Nanobody design against Campylobacter excinuclease ABC subunit A

A site that mixes greasy and charged groups poses a problem: a binder must cover the nonpolar surface without stranding polar atoms away from water. Here, on excinuclease ABC subunit A from an unclassified Campylobacter, aliphatic and aromatic side chains lay among lysines and asparagines. All the structures and binding effects below were computed, and none was measured.

The target, possibly one domain of the protein: MKKFLSIVAALAVCANFAFAKNEVKKFSISKALSDPAVKSVLDPSVKLSFGKKGGGKKITGLISSNKKANKVGKSEEEACFRAFASAMISFQERAKREGGNKAVNLSSYYYKHEFVSDKEFECGIGNIMVGVTFRGYIAK

The starting nanobody: EVQLVESGGGLVQAGGSLRLFCAASGFTTSDYVMAWLRQAPGKRREWVALIDEDDSTVYADSVKDRFTISRDNAKNTVSLQMNSLKPEDTAIYFCARFKDVVIDLWGQGTQVTVSS

Backbone model:
Amino acid sequence: MKKFLSIVAALAVCANFAFAKNEVKKFSISKALSDPAVKSVLDPSVKLSFGKKGGGKKITGLISSNKKANKVGKSEEEACFRAFASAMISFQERAKREGGNKAVNLSSYYYKHEFVSDKEFECGIGNIMVGVTFRGYIAK
Amino acid sequence: EVQLVESGGGLVQAGGSLRLFCAASGFTTSDYVMAWLRQAPGKRREWVALIDEDDSTVYADSVKDRFTISRDNAKNTVSLQMNSLKPEDTAIYFCARFKDVVIDLWGQGTQVTVSS
Repeated sequence: MKKFLSIVAALAVCANFAFAKNEVKKFSISKALSDPAVKSVLDPSVKLSFGKKGGGKKITGLISSNKKANKVGKSEEEACFRAFASAMISFQERAKREGGNKAVNLSSYYYKHEFVSDKEFECGIGNIMVGVTFRGYIAK
Repeated sequence: EVQLVESGGGLVQAGGSLRLFCAASGFTTSDYVMAWLRQAPGKRREWVALIDEDDSTVYADSVKDRFTISRDNAKNTVSLQMNSLKPEDTAIYFCARFKDVVIDLWGQGTQVTVSS
């Protein structure tokens, strides 16, 4: 009885926080890639291809990158573009470590929800943080 | 079993300094974005500072250049150094852990009172 009540209380607290506002919105990939702040931190020698696009020989299994950014002094779009850039940097760094030259089939996987698009990506919107998750392969 | 416990609050004169501590148990703070928030009497809870998994920090404009958030991995604590305190800084200060983009764990809070 006492142990069961403690477990229920803990689950209720976790459930309340899990139901805290976490709105998922979609943002343009092309607009993010052309944003000056994003463009300045990406390495153009490592190609990024989204959705079902991307050629070459895959040299890794499916890789995930989960990145966050703060919204302080930024619009939701600006913050999501920052998180997007961080995820793309993660894939580009992995490509270099693996001896590849591109990341392919990049798709959103926010909270394990697959969203395959070459035009948009998903971004979770919190109170002061935003987040993205991408999956894809390194190729050569 | 997972919890945050704040300490270090108290009464201090305007212009003084105070250091708050947030002790984490049941998880490693360096795996999470951690933050300090505060709630003044009759006000909504507001964000003060955060520190991400890479120790990058961000501050609310009202505390920038006066407050410093830091992490001590050996002690599994997050702290808030508060300098040049003003009466407007009087509040209950809360430590928080983010799971993804929402706060999923709060401490009980520690009272900071700045007298003029």

Residues are numbered sequentially along each chain, without an antibody scheme. Every change was made in the binder and compared with the baseline, the best design up to that point.

The first design made D104F in CDR3, where the aspartate had no steady target contact. Predicted affinity was much higher, and this became the baseline. F104 had no steady contact either, but binder I103 now lay against target F19 and formed a backbone hydrogen bond with it, while binder D100 traded target Y110 for a hydrogen bond to N66. Any benefit was probably indirect, through the loop's conformation.

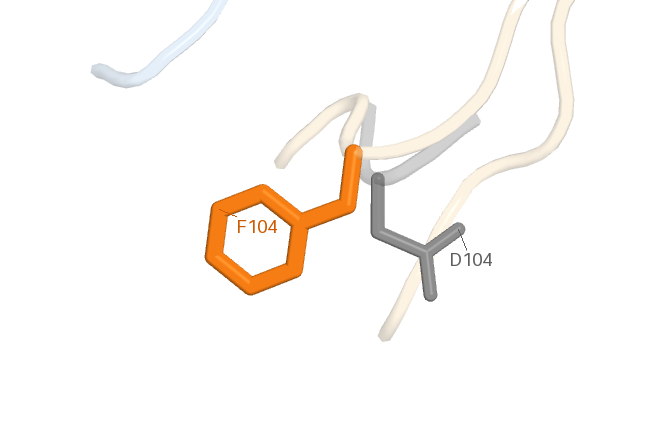
D104F, with the old binder laid onto the new pose and the old side chain gray and the new orange; target residues, blue in close-ups, are too distant to appear. Dashes in these pictures mark polar contacts in a single prediction; the description keeps to bonds found in a majority of the models.

V58T/F98I/V101I altered CDR2 and CDR3 together. V58 had touched target N70 and V72, F98 had covered I128 and M129, and V101 had met N22, G126, M129 and V130. The design underperformed badly in silico and was dropped. No reliable binding mode emerged, and the loss could not be assigned to any one change.

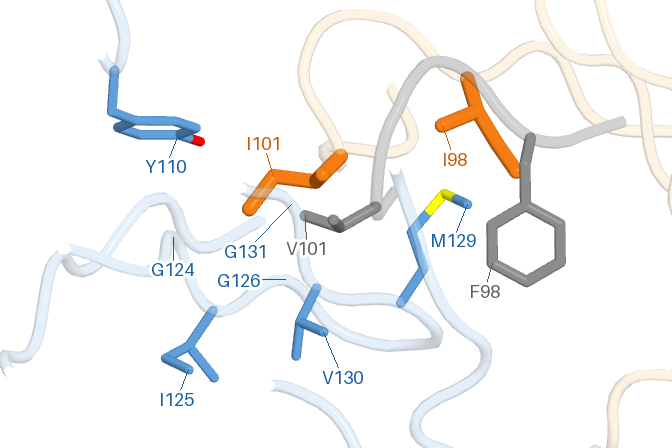
V101I and F98I, with target residues including I125, M129 and V130.

L50E replaced a CDR2 leucine that rested on target I128. This was predicted to weaken binding greatly. The complex could not be modelled with confidence, plausibly because a carboxylate beside an isoleucine gives up water and gains no partner.

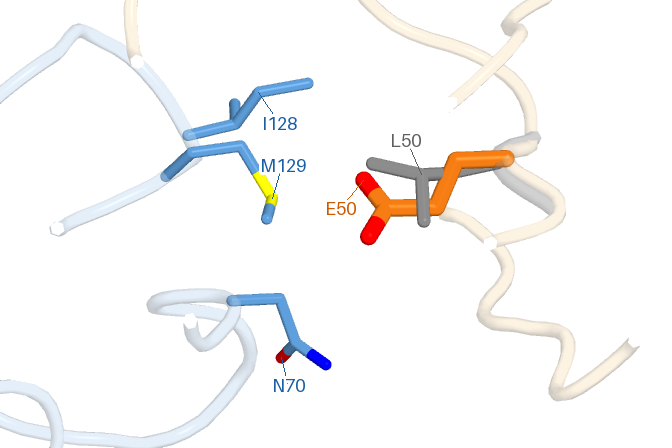
L50E laid onto the earlier pose, with target N70, I128 and M129.

E53D/V58M/F98N changed the CDR2 glutamate that formed a salt bridge with target K68, the valine against N70 and V72, and the phenylalanine over I128 and M129. Predicted affinity was far lower. The binder took a different pose, in which D53 had no steady contact, M58 met target K67 and K68, and N98 only grazed M129. A shorter acid and the loss of an aromatic ring could both have contributed.

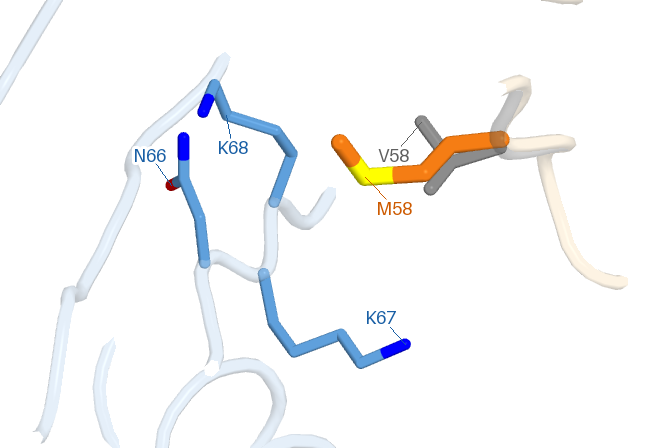
V58M, with the old binder laid onto the new pose, beside target N66, K67 and K68.

Next came D54E/D100F/V101I. D54 in CDR2 had no steady contact, D100 hydrogen-bonded to target N66 and Y111, and V101 sat against N22, G126, M129 and V130. The design outperformed the baseline in silico and replaced it. E54 still lacked a partner, but F100 spread across target N66, K67, K68, Y110, Y111 and G131, and I101 reached G124 and I125 in place of G126. Binder V33 moved from target M129 to K68. Greater nonpolar burial was a likely cause, though this design alone could not apportion credit.

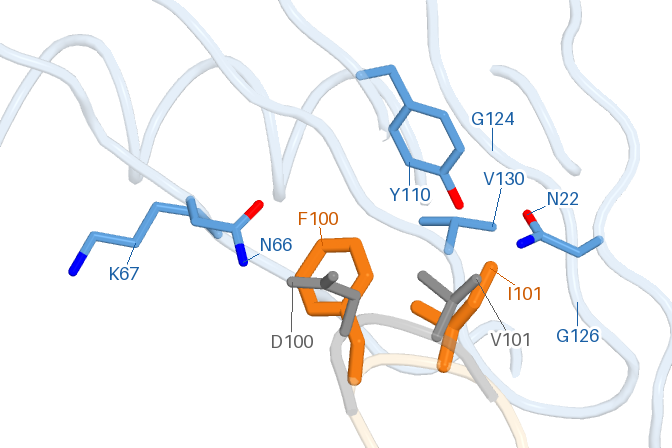
V101I and D100F, with target residues including N66, K67, Y110, G124 and V130.

V102L enlarged a CDR3 valine that touched target A20. It was predicted to weaken binding sharply and was set aside. The leucine met target N22 instead, binder W47 lost target F19, and binder V58 lost N70. Such distant losses suggested that the longer side chain disturbed how the whole nanobody sat.

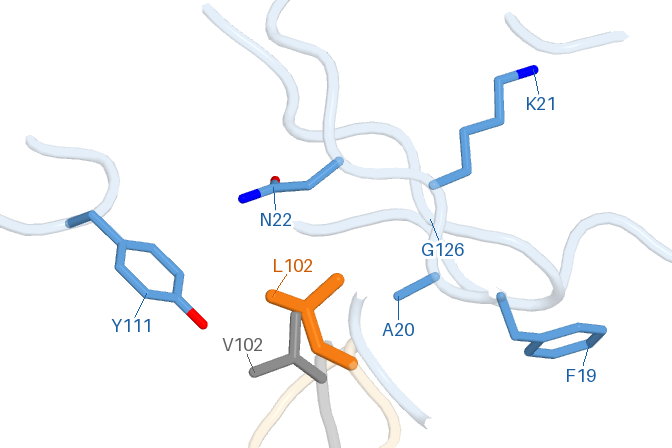
V102L, with target residues including F19, A20 and N22.

F104D restored the original aspartate in place of a phenylalanine with no steady target contact. Predicted affinity was higher, making this the new baseline. D104 also stayed off the target, while framework W106 of the binder gained a contact with target F19. The contacts did not explain why opposite swaps had both helped; the preference at 104 may have depended on the changes made in between.

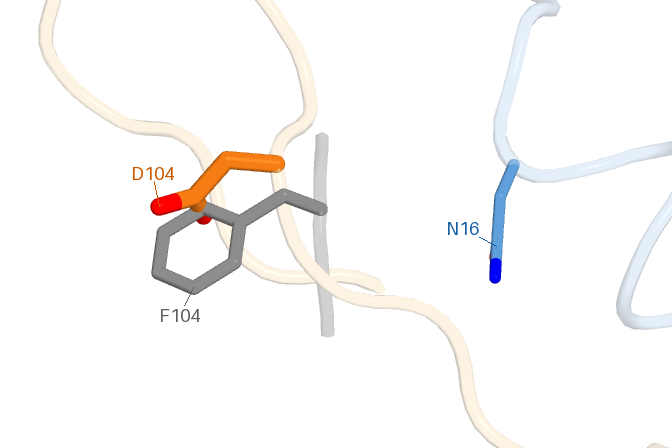
F104D, with target N16.

E53L exchanged the salt-bridge partner of target K68 for a hydrocarbon side chain. It underperformed in silico, so the glutamate stayed. L53 only brushed the lysine, suggesting that nonpolar contact was a poor substitute for the charge pair.

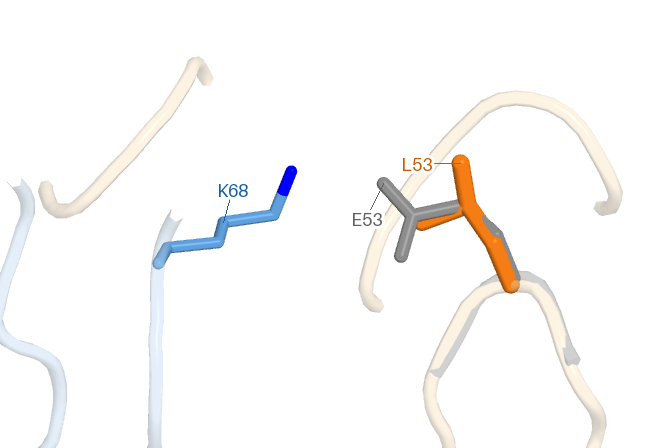
E53L, with target K68.

I101V removed a methylene from the isoleucine lying against target N22, G124, I125, M129 and V130. Predicted affinity was lower, and I101 was retained. Valine kept M129 and V130 and met G126, but lost N22, G124 and I125. The extra carbon apparently filled useful space, supporting a role for V101I in the earlier triple change.

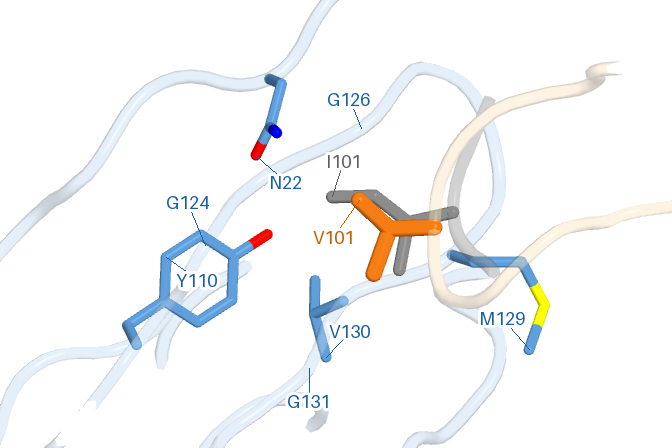
I101V, with target residues including N22, G124, G126, M129 and V130.

F98R put a cation in place of the ring covering target I128 and M129. The design fell far below the baseline in silico and gave no trustworthy pose. Those target side chains offer nothing to balance a charge, so arginine probably suited them poorly.

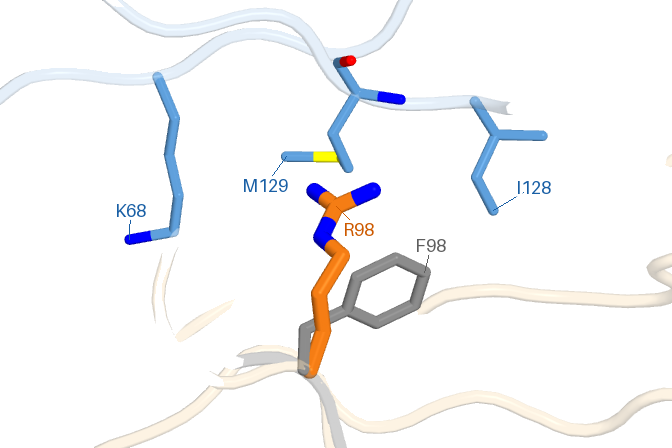
F98R laid onto the earlier pose, with target K68, I128 and M129.

V33A trimmed a CDR1 valine that touched target K68. Predicted affinity was essentially unchanged, and the baseline stood. The alanine only skimmed target K68 and M129, and binder F100 lost target Y111. Neither the valine's contact nor that single ring contact seemed essential.

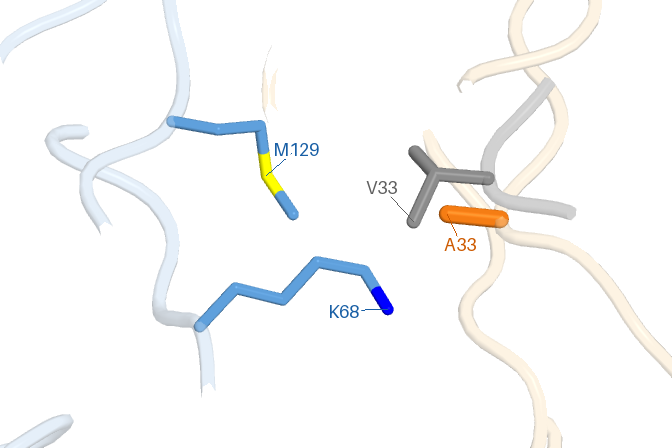
V33A, with target K68 and M129.

F100Q/I101W/I103V reworked CDR3. F100 had spanned target N66 to K68, both tyrosines and G131; I101 had met N22, G124, I125, M129 and V130; and I103 had held F19 through packing and a backbone hydrogen bond. The set was predicted to weaken binding severely, and no dependable pose was found. Lost aromatic surface at 100 or crowding at 101 were plausible causes, but could not be separated from each other or from I103V.

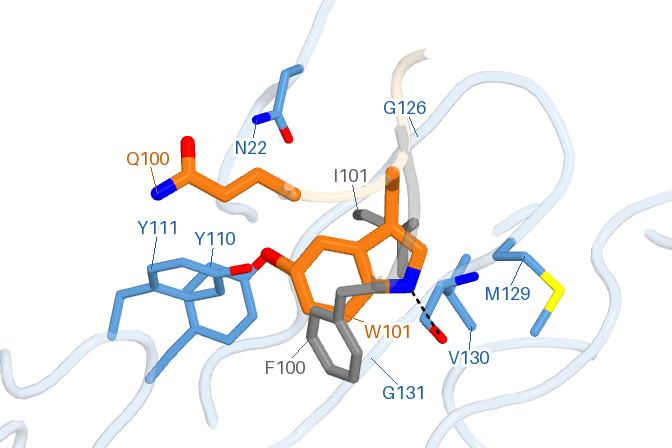
I101W and F100Q, with target residues including Y110, Y111, M129 and V130.

F100D returned the starting aspartate to the position where the ring lay among target N66, K67, K68, Y110, Y111 and G131. Predicted affinity was much lower. D100 managed only a hydrogen bond to N66, and the pose shifted: binder V102 left target A20, I103 lost its backbone bond to F19, and W106 left A18. The ring therefore seemed to anchor the loop, probably by using tyrosine rings and lysine carbon chains as nonpolar surface.

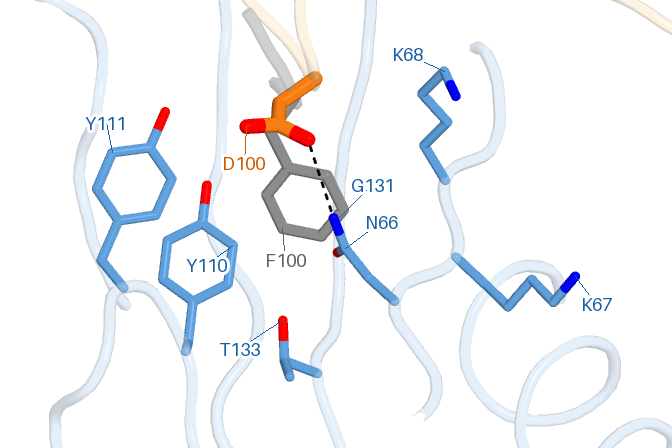
F100D, with target residues including N66, K67, K68, Y110 and Y111.

I101L swapped the isoleucine against target N22, G124, I125, M129 and V130 for its isomer. The design underperformed by a wide margin in silico, with no convincing pose. Since size was unchanged, shape probably mattered: isoleucine and the less damaging valine both branch at the beta carbon, whereas leucine branches farther out.

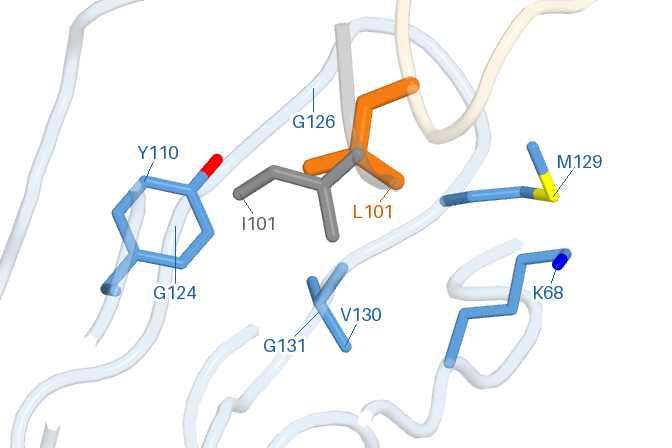
I101L, with target residues including G124, G126, M129 and V130.

E53Y/Y59D/I101V changed the partner of target K68, a CDR2 tyrosine that grazed V72, and the isoleucine reaching G124 and I125. Predicted affinity was far lower. Y53 only skimmed target N66, K67 and K68, D59 had no steady contact, and V101 again fell short of G124 and I125. Binder F100 lost target K67 and Y110, and binder V33 slipped from K68 to M129. Losing the salt bridge and shortening 101 had each been unfavorable alone and may have compounded here; the role of Y59D remained unknown.

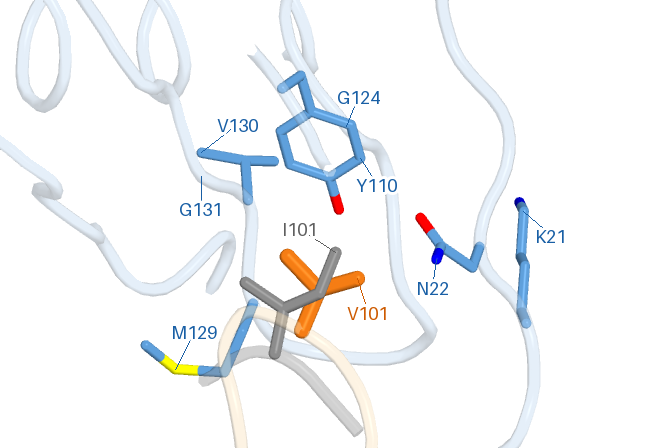
I101V within the triple change, with target residues including N22, G124, M129 and V130.

F98A removed the ring that covered target I128 and M129. This was predicted to weaken binding drastically, and the binder could not be placed reliably. Because an uncharged replacement fared poorly as arginine had, the ring's own packing was probably what both lacked.

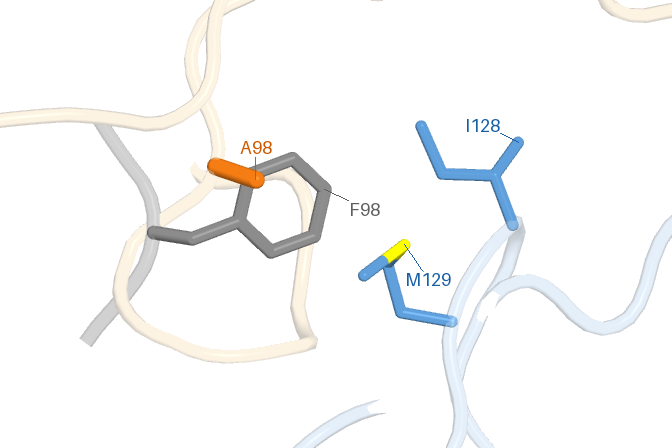
F98A, with target I128 and M129.

The best design overall was the baseline reached with F104D, which differed from the start only by D54E/D100F/V101I. Its predicted affinity was much higher than the starting nanobody's, and its interface was modelled confidently.

Its sequence: EVQLVESGGGLVQAGGSLRLFCAASGFTTSDYVMAWLRQAPGKRREWVALIDEEDSTVYADSVKDRFTISRDNAKNTVSLQMNSLKPEDTAIYFCARFKFIVIDLWGQGTQVTVSS

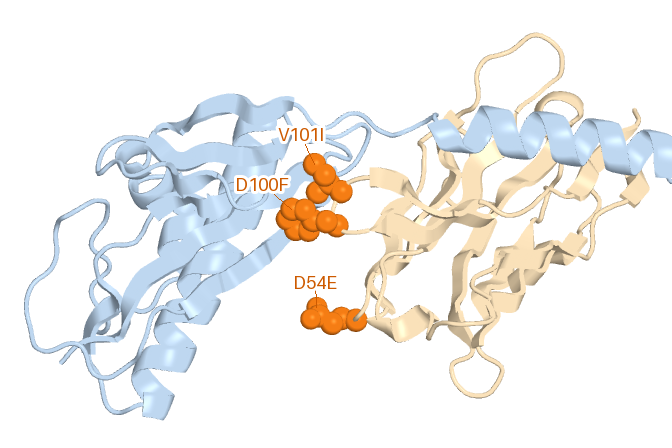
The final complex, with the target pale blue, the binder pale orange and side chains that differ from the start as orange spheres.

For this target, the predictions favored a closely fitted, nonpolar CDR3: phenylalanine at binder 98 over target I128 and M129, phenylalanine at 100 among the lysines and tyrosines, isoleucine at 101 reaching G124 and I125, and a compact valine at 102 against A20. In CDR2 they favored leucine at 50 against target I128 and glutamate at 53 paired with K68. Binder I103 and framework L37, R45, W47 and W106 gathered around target F19, and V58 touched N70 and V72, although none was tested alone. Binder position 33 tolerated alanine, 104 depended on context, and E54 had no demonstrated role. The predictions argued against charge at 50, 98 or 100, a small residue at 98, leucine at 101 or 102, and giving up the salt bridge at 53.